Scientist: The target is the ribonuclease P protein component from Eubacteriales.

Target sequence: MANFFSLKKNSEYRNVYRNGKSAANRYLVLYMFPNKGNGRRFGFSISKKVGKAVCRNRLRRILKEICRLNLDRFPDGQDYIFIVRQPSCDQDYHQLEKHLWHVFEKLNPQERL

Starting nanobody, numbered sequentially along the chain: EVQLVESGGGLVQPGGSLTLSCAASGFDLSHYRAAWYRQAPGKKRELVAGITLEGDASYDDSVKGRFTISRDNAKNSVYLQMNSLRAEDTAVYYCARLIYRNRRYIPNVWGQGTLVTVSS

Here is the predicted structure of the unmutated complex.
């Protein structure tokens, strides 16, 4: 089974922000950058501007669960950072899942067919 | 259980029309790109049409202008409207769920297929 890992260090986040490719929709920003290790590493950035602590903790939990349950859809050997935008506090699990895949596809386009 | 089930195939005359349906169960199809493929007797399975999460459609040149792919996320379904059918369109048609792998969107779940026969 693929392993779920978290980004831990501030330097790891800064590396992805500085060097990674990114895309955004109304709800989320996604950064991706190749890592030197094996596996998929995930970071979640949710500023106080997004909402109160209960909202931010809920959003983090939901997004982490979506990523954990769908590891096979994320390219191996990559660092991923999701930045959560203000409209996300009103969104449920299903809606956030849709927004996550939308921003993922925006960052990982393919020519039609 | 994750499943795609195609329906709507049958026998039709050249110039006729058919609508194929693909119903997904066990997962939410609105989170995936989807596609229709077809396999004629003795040939490889080939991509016919694809559709993104946002509903943007793409077509093989051989069907462009004649076939229309669409999705109805409320019904967890994808459709293929086939118009101006030709004998060359005779094939088993397969619905597929696509995932991103190796910089491409490729099938990872297939339906069982539905036979379309175009014959005078």
């Amino acid at each position: 089974m693929a392993n779920f890992f978290s980004l831990k260090k501030n330097s790891e986040y800064r590396n992805v922000y500085r060097n990674g490719k990114s895309a955004a929709n109304r709800y989320l920003v996604l950064y991706m950058f190749p890592n030197k290790g094996n596996g998929r590493r995930f970071g979640f950035s949710i500023s106080k501007k997004v909402g109160k602590a209960v909202c931010r903790n809920r959003l983090r939990r939901i997004l982490k669960e979506i990523c954990r349950l769908n590891l096979d859809r994320f390219p191996d050997g990559q660092d991923y950072i999701f930045i959560v935008r203000q409209p996300s506090c009103d969104q449920d699990y299903h809606q956030l899942e849709k927004h996550l895949w939308h921003v993922f596809e925006k960052l990982n386009p393919q020519e039609r067919l | 259980e994750v499943q795609l089930v195609e329906s709507g195939g049958g026998l039709v005359q050249p110039g006729g029309s058919l609508t194929l349906s693909c119903a997904a169960s066990g997962f939410d199809l609105s989170h995936y790109r989807a596609a229709w493929y077809r396999q004629a007797p003795g040939k490889k399975r080939e991509l016919v049409a694809g559709i993104t999460l946002e509903g943007d459609a793409s077509y093989d040149d051989s069907v462009k202008g004649r076939f229309t792919i669409s999705r109805d996320n409320a019904k967890n379904s994808v459709y293929l409207q086939m118009n101006s059918l030709r004998a060359e369109d005779t094939a088993v048609y397969y619905c597929a769920r696509l995932i991103y792998r190796n910089r491409r969107y490729i099938p990872n779940v297939w339906g069982q297929g539905t036979l379309v026969t175009v014959s005078s």

Colleague: All structures and binding outcomes here come from computation, not measurement.

Scientist: The first round changes the binder's S to P at position 58 and N to D at position 108. What happens?

Colleague: S58, in CDR2, rests against target L113, while the binder's N108, in CDR3, has no lasting contact. Computed binding goes up, so both edits enter the baseline. P58 keeps the L113 contact and D108 stays uninvolved. Proline may stiffen the backbone, but neither edit can be credited separately.

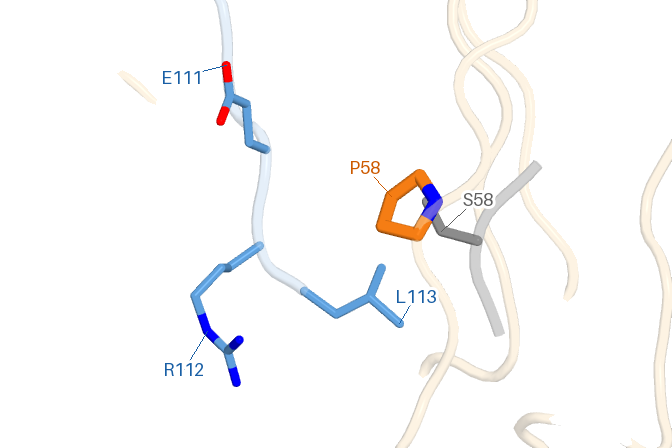
S to P at position 58 near target E111, R112 and L113, with the old side chain gray, the new one orange and target residues blue. Each close-up shows one of several predicted models, with close polar atoms joined by dashes; some don't hold up in repeat predictions, and the text doesn't count them.

Scientist: What about D to Y at position 28?

Colleague: D28, in CDR1, touches target H94 and hydrogen-bonds to it. The predicted effect is strongly positive, and Y28 joins the baseline. Tyrosine lies against H94, binder S30 now meets target K98, and binder H31 gains a hydrogen bond to H94's backbone. The broad ring probably helps seat the loop along this helix.

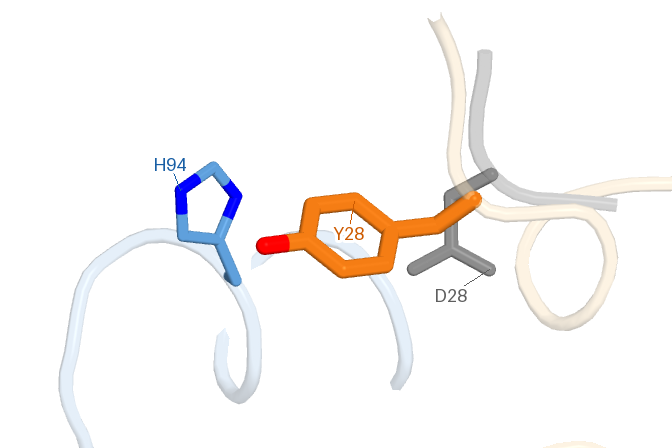
D to Y at position 28, beside target H94.

Scientist: And R to S at position 33?

Colleague: R33, in CDR1, forms a salt bridge with target E105. Computed binding goes down sharply, and the baseline stays. No reliable pose emerges, plausibly because the charge pair is removed with nothing else changing to compensate.

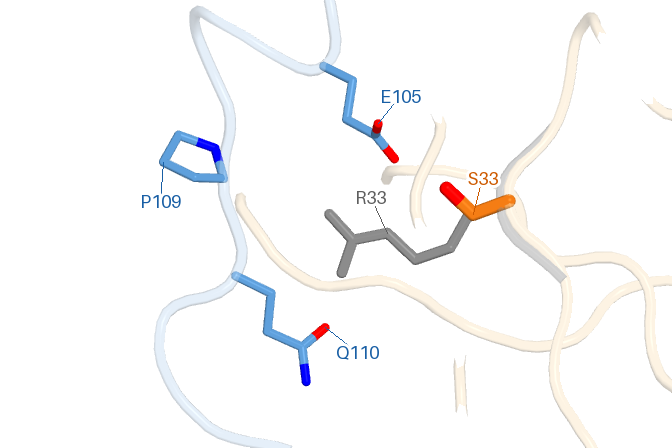
R to S at position 33, overlaid on the earlier pose near target E105, P109 and Q110.

Scientist: Next come T to N at position 52 and R to Q at position 104.

Colleague: T52, in CDR2, contacts target E105, and R104, in CDR3, sits near the similarly charged target R112. Computed binding is essentially unchanged, so neither edit is kept. N52 only grazes E105, and Q104 brushes target Q110. Binder E54 gains a hydrogen bond to target H102, while binder S30 loses target K98. The gains, including relief of repulsion, may cancel the losses.

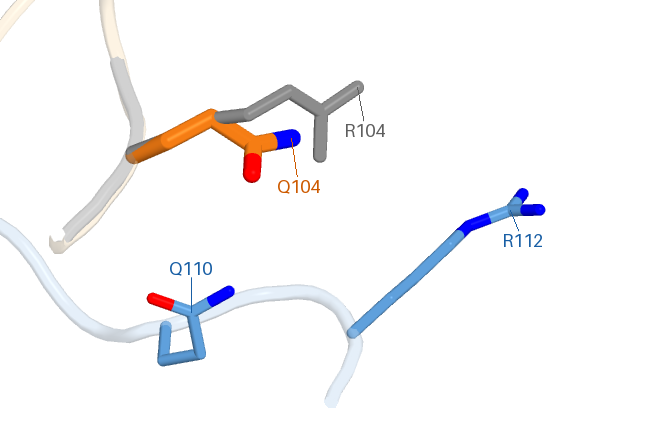
R to Q at position 104, with target Q110 and R112.

Scientist: How about S to Y at position 30 with R to Y at position 101?

Colleague: S30 leans on target K98, and R101, in CDR3, just reaches target D72. The predicted effect is strongly negative, and both are discarded. The binder has no dependable placement. A bulky ring might crowd either site, but which one is unclear.

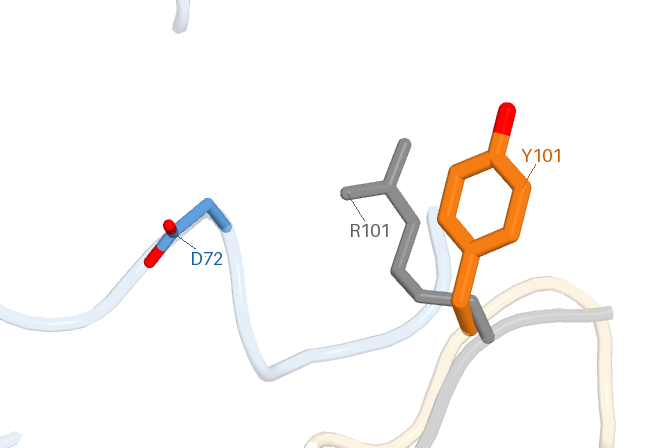
R to Y at position 101, overlaid on the earlier pose beside target D72.

Scientist: This round combines Y to Q at position 28, Y to E at position 32, L to Y at position 53 and Y to S at position 100.

Colleague: Y28 contacts target H94, and Y32 hydrogen-bonds to target R73. In CDR2, L53 covers target W101, H102 and E105; in CDR3, Y100 covers target P75, F104 and N108. Computed binding goes far down, leaving the baseline as it is. No convincing complex forms. Removing three rings while enlarging the leucine probably disrupts packing in several places.

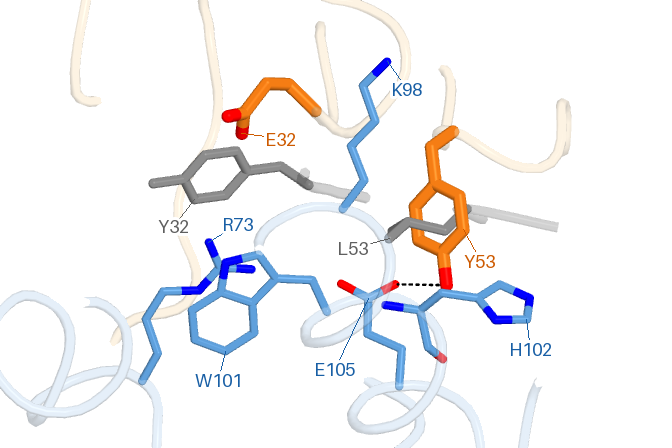
L to Y at position 53 and Y to E at position 32, with target R73, K98, W101, H102 and E105.

Scientist: What does I to A at position 99 do?

Colleague: I99, in CDR3, only skims target R73. The predicted effect is heavily negative, so isoleucine stays. The pose becomes uncertain, which so slight a contact doesn't explain. Perhaps isoleucine supports the loop's own shape.

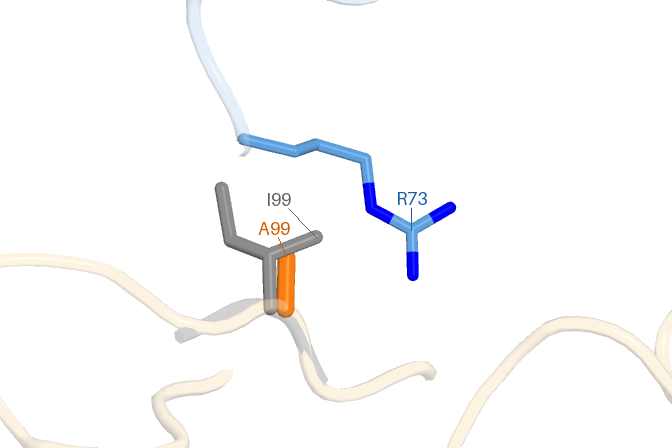
I to A at position 99, near target R73.

Scientist: Now take H to F at position 31, G to E at position 55, P to R at position 58 and Y to P at position 100.

Colleague: H31 nestles against target E97, K98 and W101, with hydrogen bonds to target R73 and H94. G55, in CDR2, has no regular partner, P58 meets target L113, and Y100 covers the patch around target F104. Computed binding goes down steeply, and nothing carries forward. Without a trustworthy pose the cause is uncertain, though phenylalanine cannot reproduce histidine's side-chain hydrogen bond, and proline could distort CDR3.

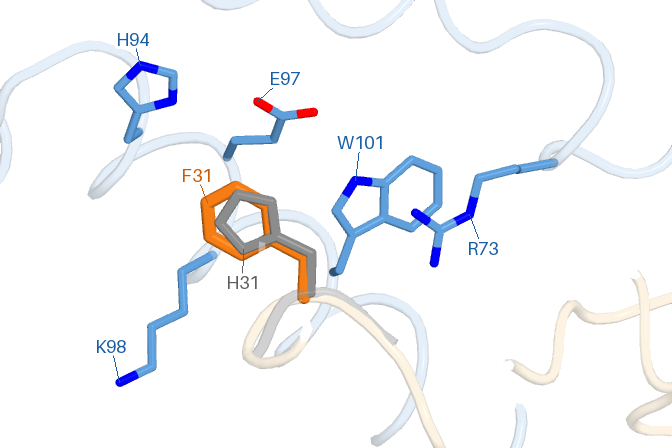
H to F at position 31, overlaid on the earlier pose among target R73, H94, E97, K98 and W101.

Scientist: What of R to S at position 33, G to E at position 55, Y to I at position 100 and R to N at position 103?

Colleague: R33 pairs with target E105, and Y100 touches target P75, F104 and N108. G55 and CDR3's R103 have no stable contacts. The predicted effect is positive, and all four enter the baseline.

The pose shifts. S33 hydrogen-bonds to E105, I100 fits against target F104, E105, N108 and P109, and N103 makes a backbone-to-backbone hydrogen bond with target Q110. E55 remains unengaged. Binder T52 and L98 reach target L113, and binder E54 bonds to target H102, while binder L53 and Y105 lose hydrogen bonds involving backbone atoms. Since S33 alone is harmful, its companions probably permit a seating that suits a short polar side chain.

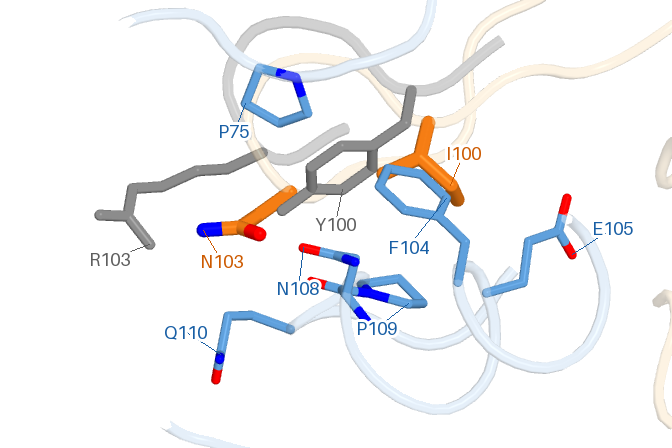
Y to I at position 100 and R to N at position 103, with target P75, F104, E105, N108, P109 and Q110.

Scientist: And the binder's Y to E at position 105?

Colleague: This CDR3 tyrosine hydrogen-bonds to target E105 and lies against target P109 and L113. Computed binding goes down a long way, so Y105 stays. There is no credible pose; glutamate likely sacrifices ring packing and repels the target's glutamate.

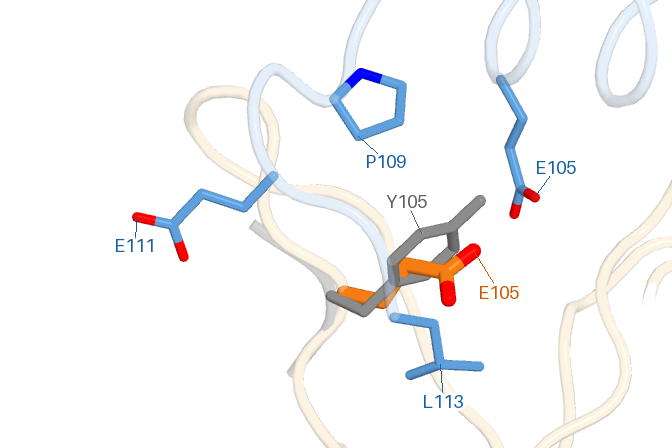
Y to E at binder position 105, overlaid on the earlier pose near target E105, P109, E111 and L113.

Scientist: Suppose Y to D at position 28 comes with I to Y at position 100.

Colleague: Y28 touches target H94, and I100 sits where that target helix ends. The predicted effect is sharply negative, and the baseline holds. Although both are starting residues, no settled pose results. Losing the ring at 28 probably hurts, and tyrosine at 100 may not suit the shifted seating.

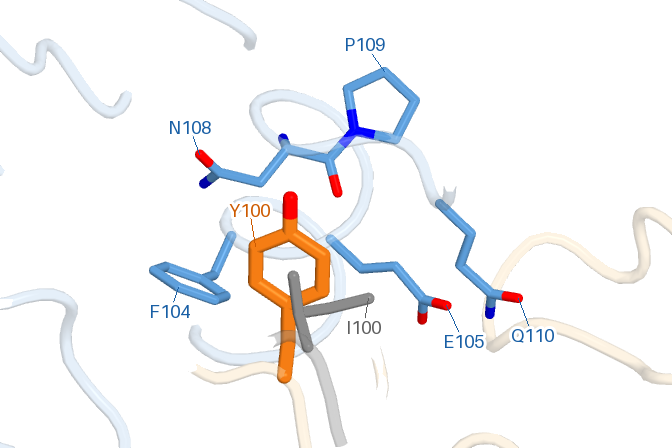
I to Y at position 100, with target F104, E105, N108, P109 and Q110.

Scientist: What about just Y to F at position 28?

Colleague: Y28's partner is still target H94. Computed binding goes down, and tyrosine is retained. Phenylalanine also rests on H94, so the hydroxyl seems to matter, though the contacts don't show why.

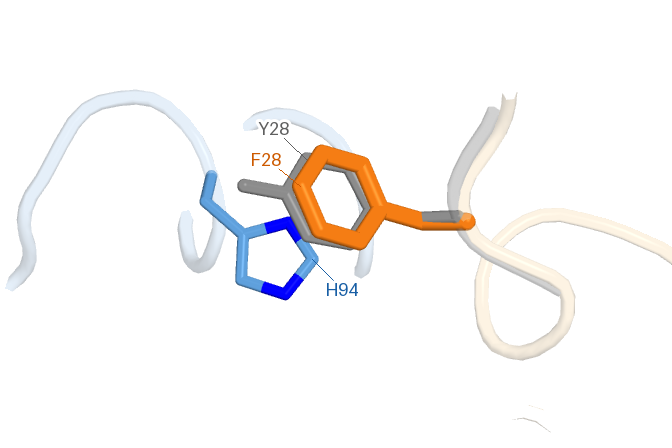
Y to F at position 28, beside target H94.

Scientist: Then Y to L at position 28 with R to D at position 101?

Colleague: Y28 lies on target H94, and R101 now hydrogen-bonds to the backbone of target D72. A large negative effect is predicted, so neither is adopted. The binder finds no reliable position. Aspartate may be too short and be repelled by D72, while leucine lacks tyrosine's flat face.

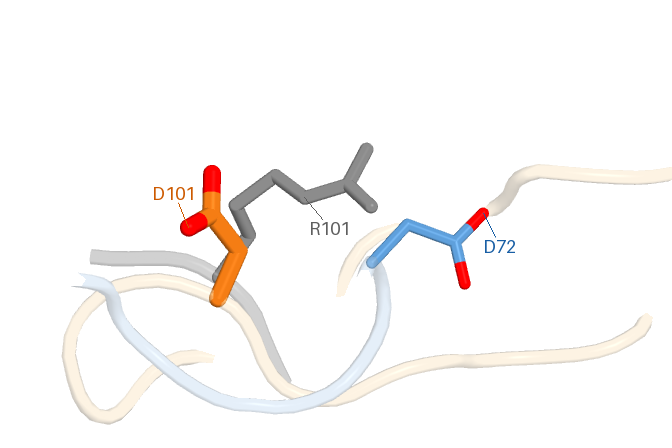
R to D at position 101, overlaid on the earlier pose beside target D72.

Scientist: How does G to I at position 50 fare?

Colleague: G50, in CDR2, makes glancing contact with target L113. Computed binding goes down, so glycine remains. I50 presses on L113, but binder T52 and L98 lose it, and binder I100 loses target F104. New contacts from binder R101 to target R73 and binder Y105 to target Q110 apparently don't compensate. The added bulk probably displaces the target's tail.

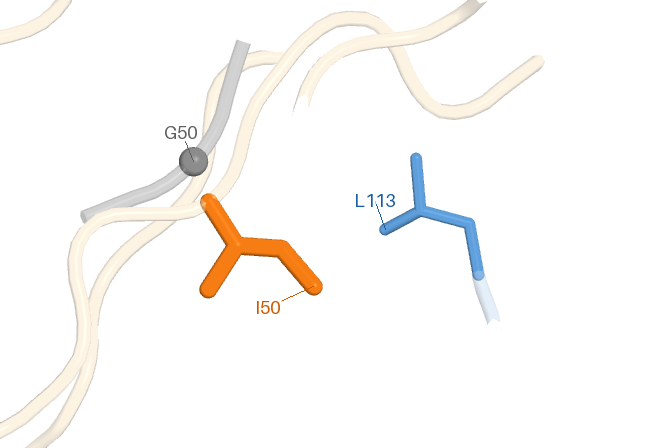
G to I at position 50, with target L113.

Scientist: Consider P to A at position 58, I to E at position 99, I to R at position 100 and R to E at position 101.

Colleague: P58 contacts target L113, I99 brushes target R73, I100 covers the patch around target F104, and R101 bonds to target D72's backbone. The predicted effect is severely negative, and all are dropped. No clear pose appears. Charging two hydrophobic positions and reversing a neighboring charge plausibly upsets CDR3.

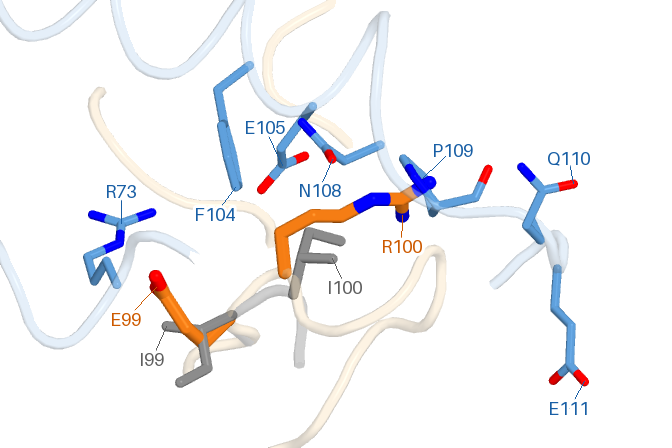
I to R at position 100 and I to E at position 99, overlaid on the earlier pose with target R73, F104, E105, N108, P109, Q110 and E111.

Scientist: And Y to F at position 32 with R to K at position 101?

Colleague: Y32 hydrogen-bonds to target R73, and R101 to target D72's backbone. Computed binding goes down, and the baseline stands. F32 still touches R73 and K101 grazes D72, but both bonds vanish. Binder I100 also loses target F104, and binder N103 loses target Q110. Preserving ring and charge seems insufficient without the hydrogen bonds, though neither edit is isolated.

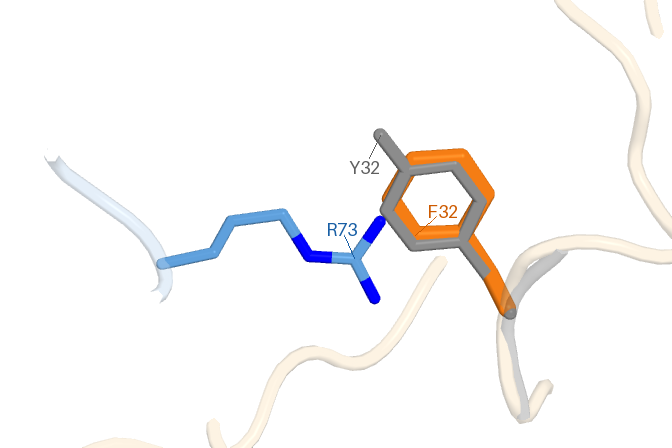
Y to F at position 32, beside target R73.

Scientist: Which design comes out best?

Colleague: The baseline from round nine, with computed binding far above the start. It carries Y28, S33, E55, P58, I100, N103 and D108: EVQLVESGGGLVQPGGSLTLSCAASGFYLSHYSAAWYRQAPGKKRELVAGITLEEDAPYDDSVKGRFTISRDNAKNSVYLQMNSLRAEDTAVYYCARLIIRNNRYIPDVWGQGTLVTVSS

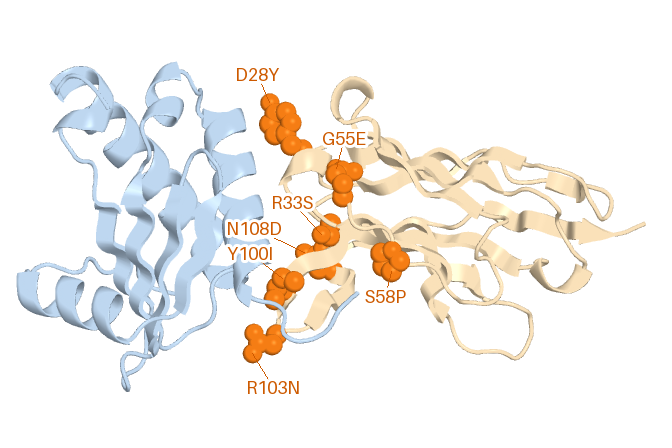
The final complex, with the target pale blue, the binder pale orange and side chains that differ from the start as orange spheres.

Scientist: So what does this target want from a binder?

Colleague: Along the target helix, the predictions favor binder Y28 against H94, binder H31 beside E97, K98 and W101, and binder L53 and E54 around H102. They favor hydrogen-bonding side chains, binder Y32 and R101, facing target R73 and D72. In the shifted pose, hydrophobic I100 of the binder covers the helix end, its S33 and Y105 bond to target E105, and its N103 backbone meets target Q110. Binder T52, P58, L98 and Y105 surround target L113, with G50 leaving room.

The predictions argue against bulk at binder position 50, trimming I99, replacing Y28, putting glutamate at 105, or removing R33 on its own. Acidic residues at 32, 99 and 101 also look unfavorable, though that evidence comes only from combined edits.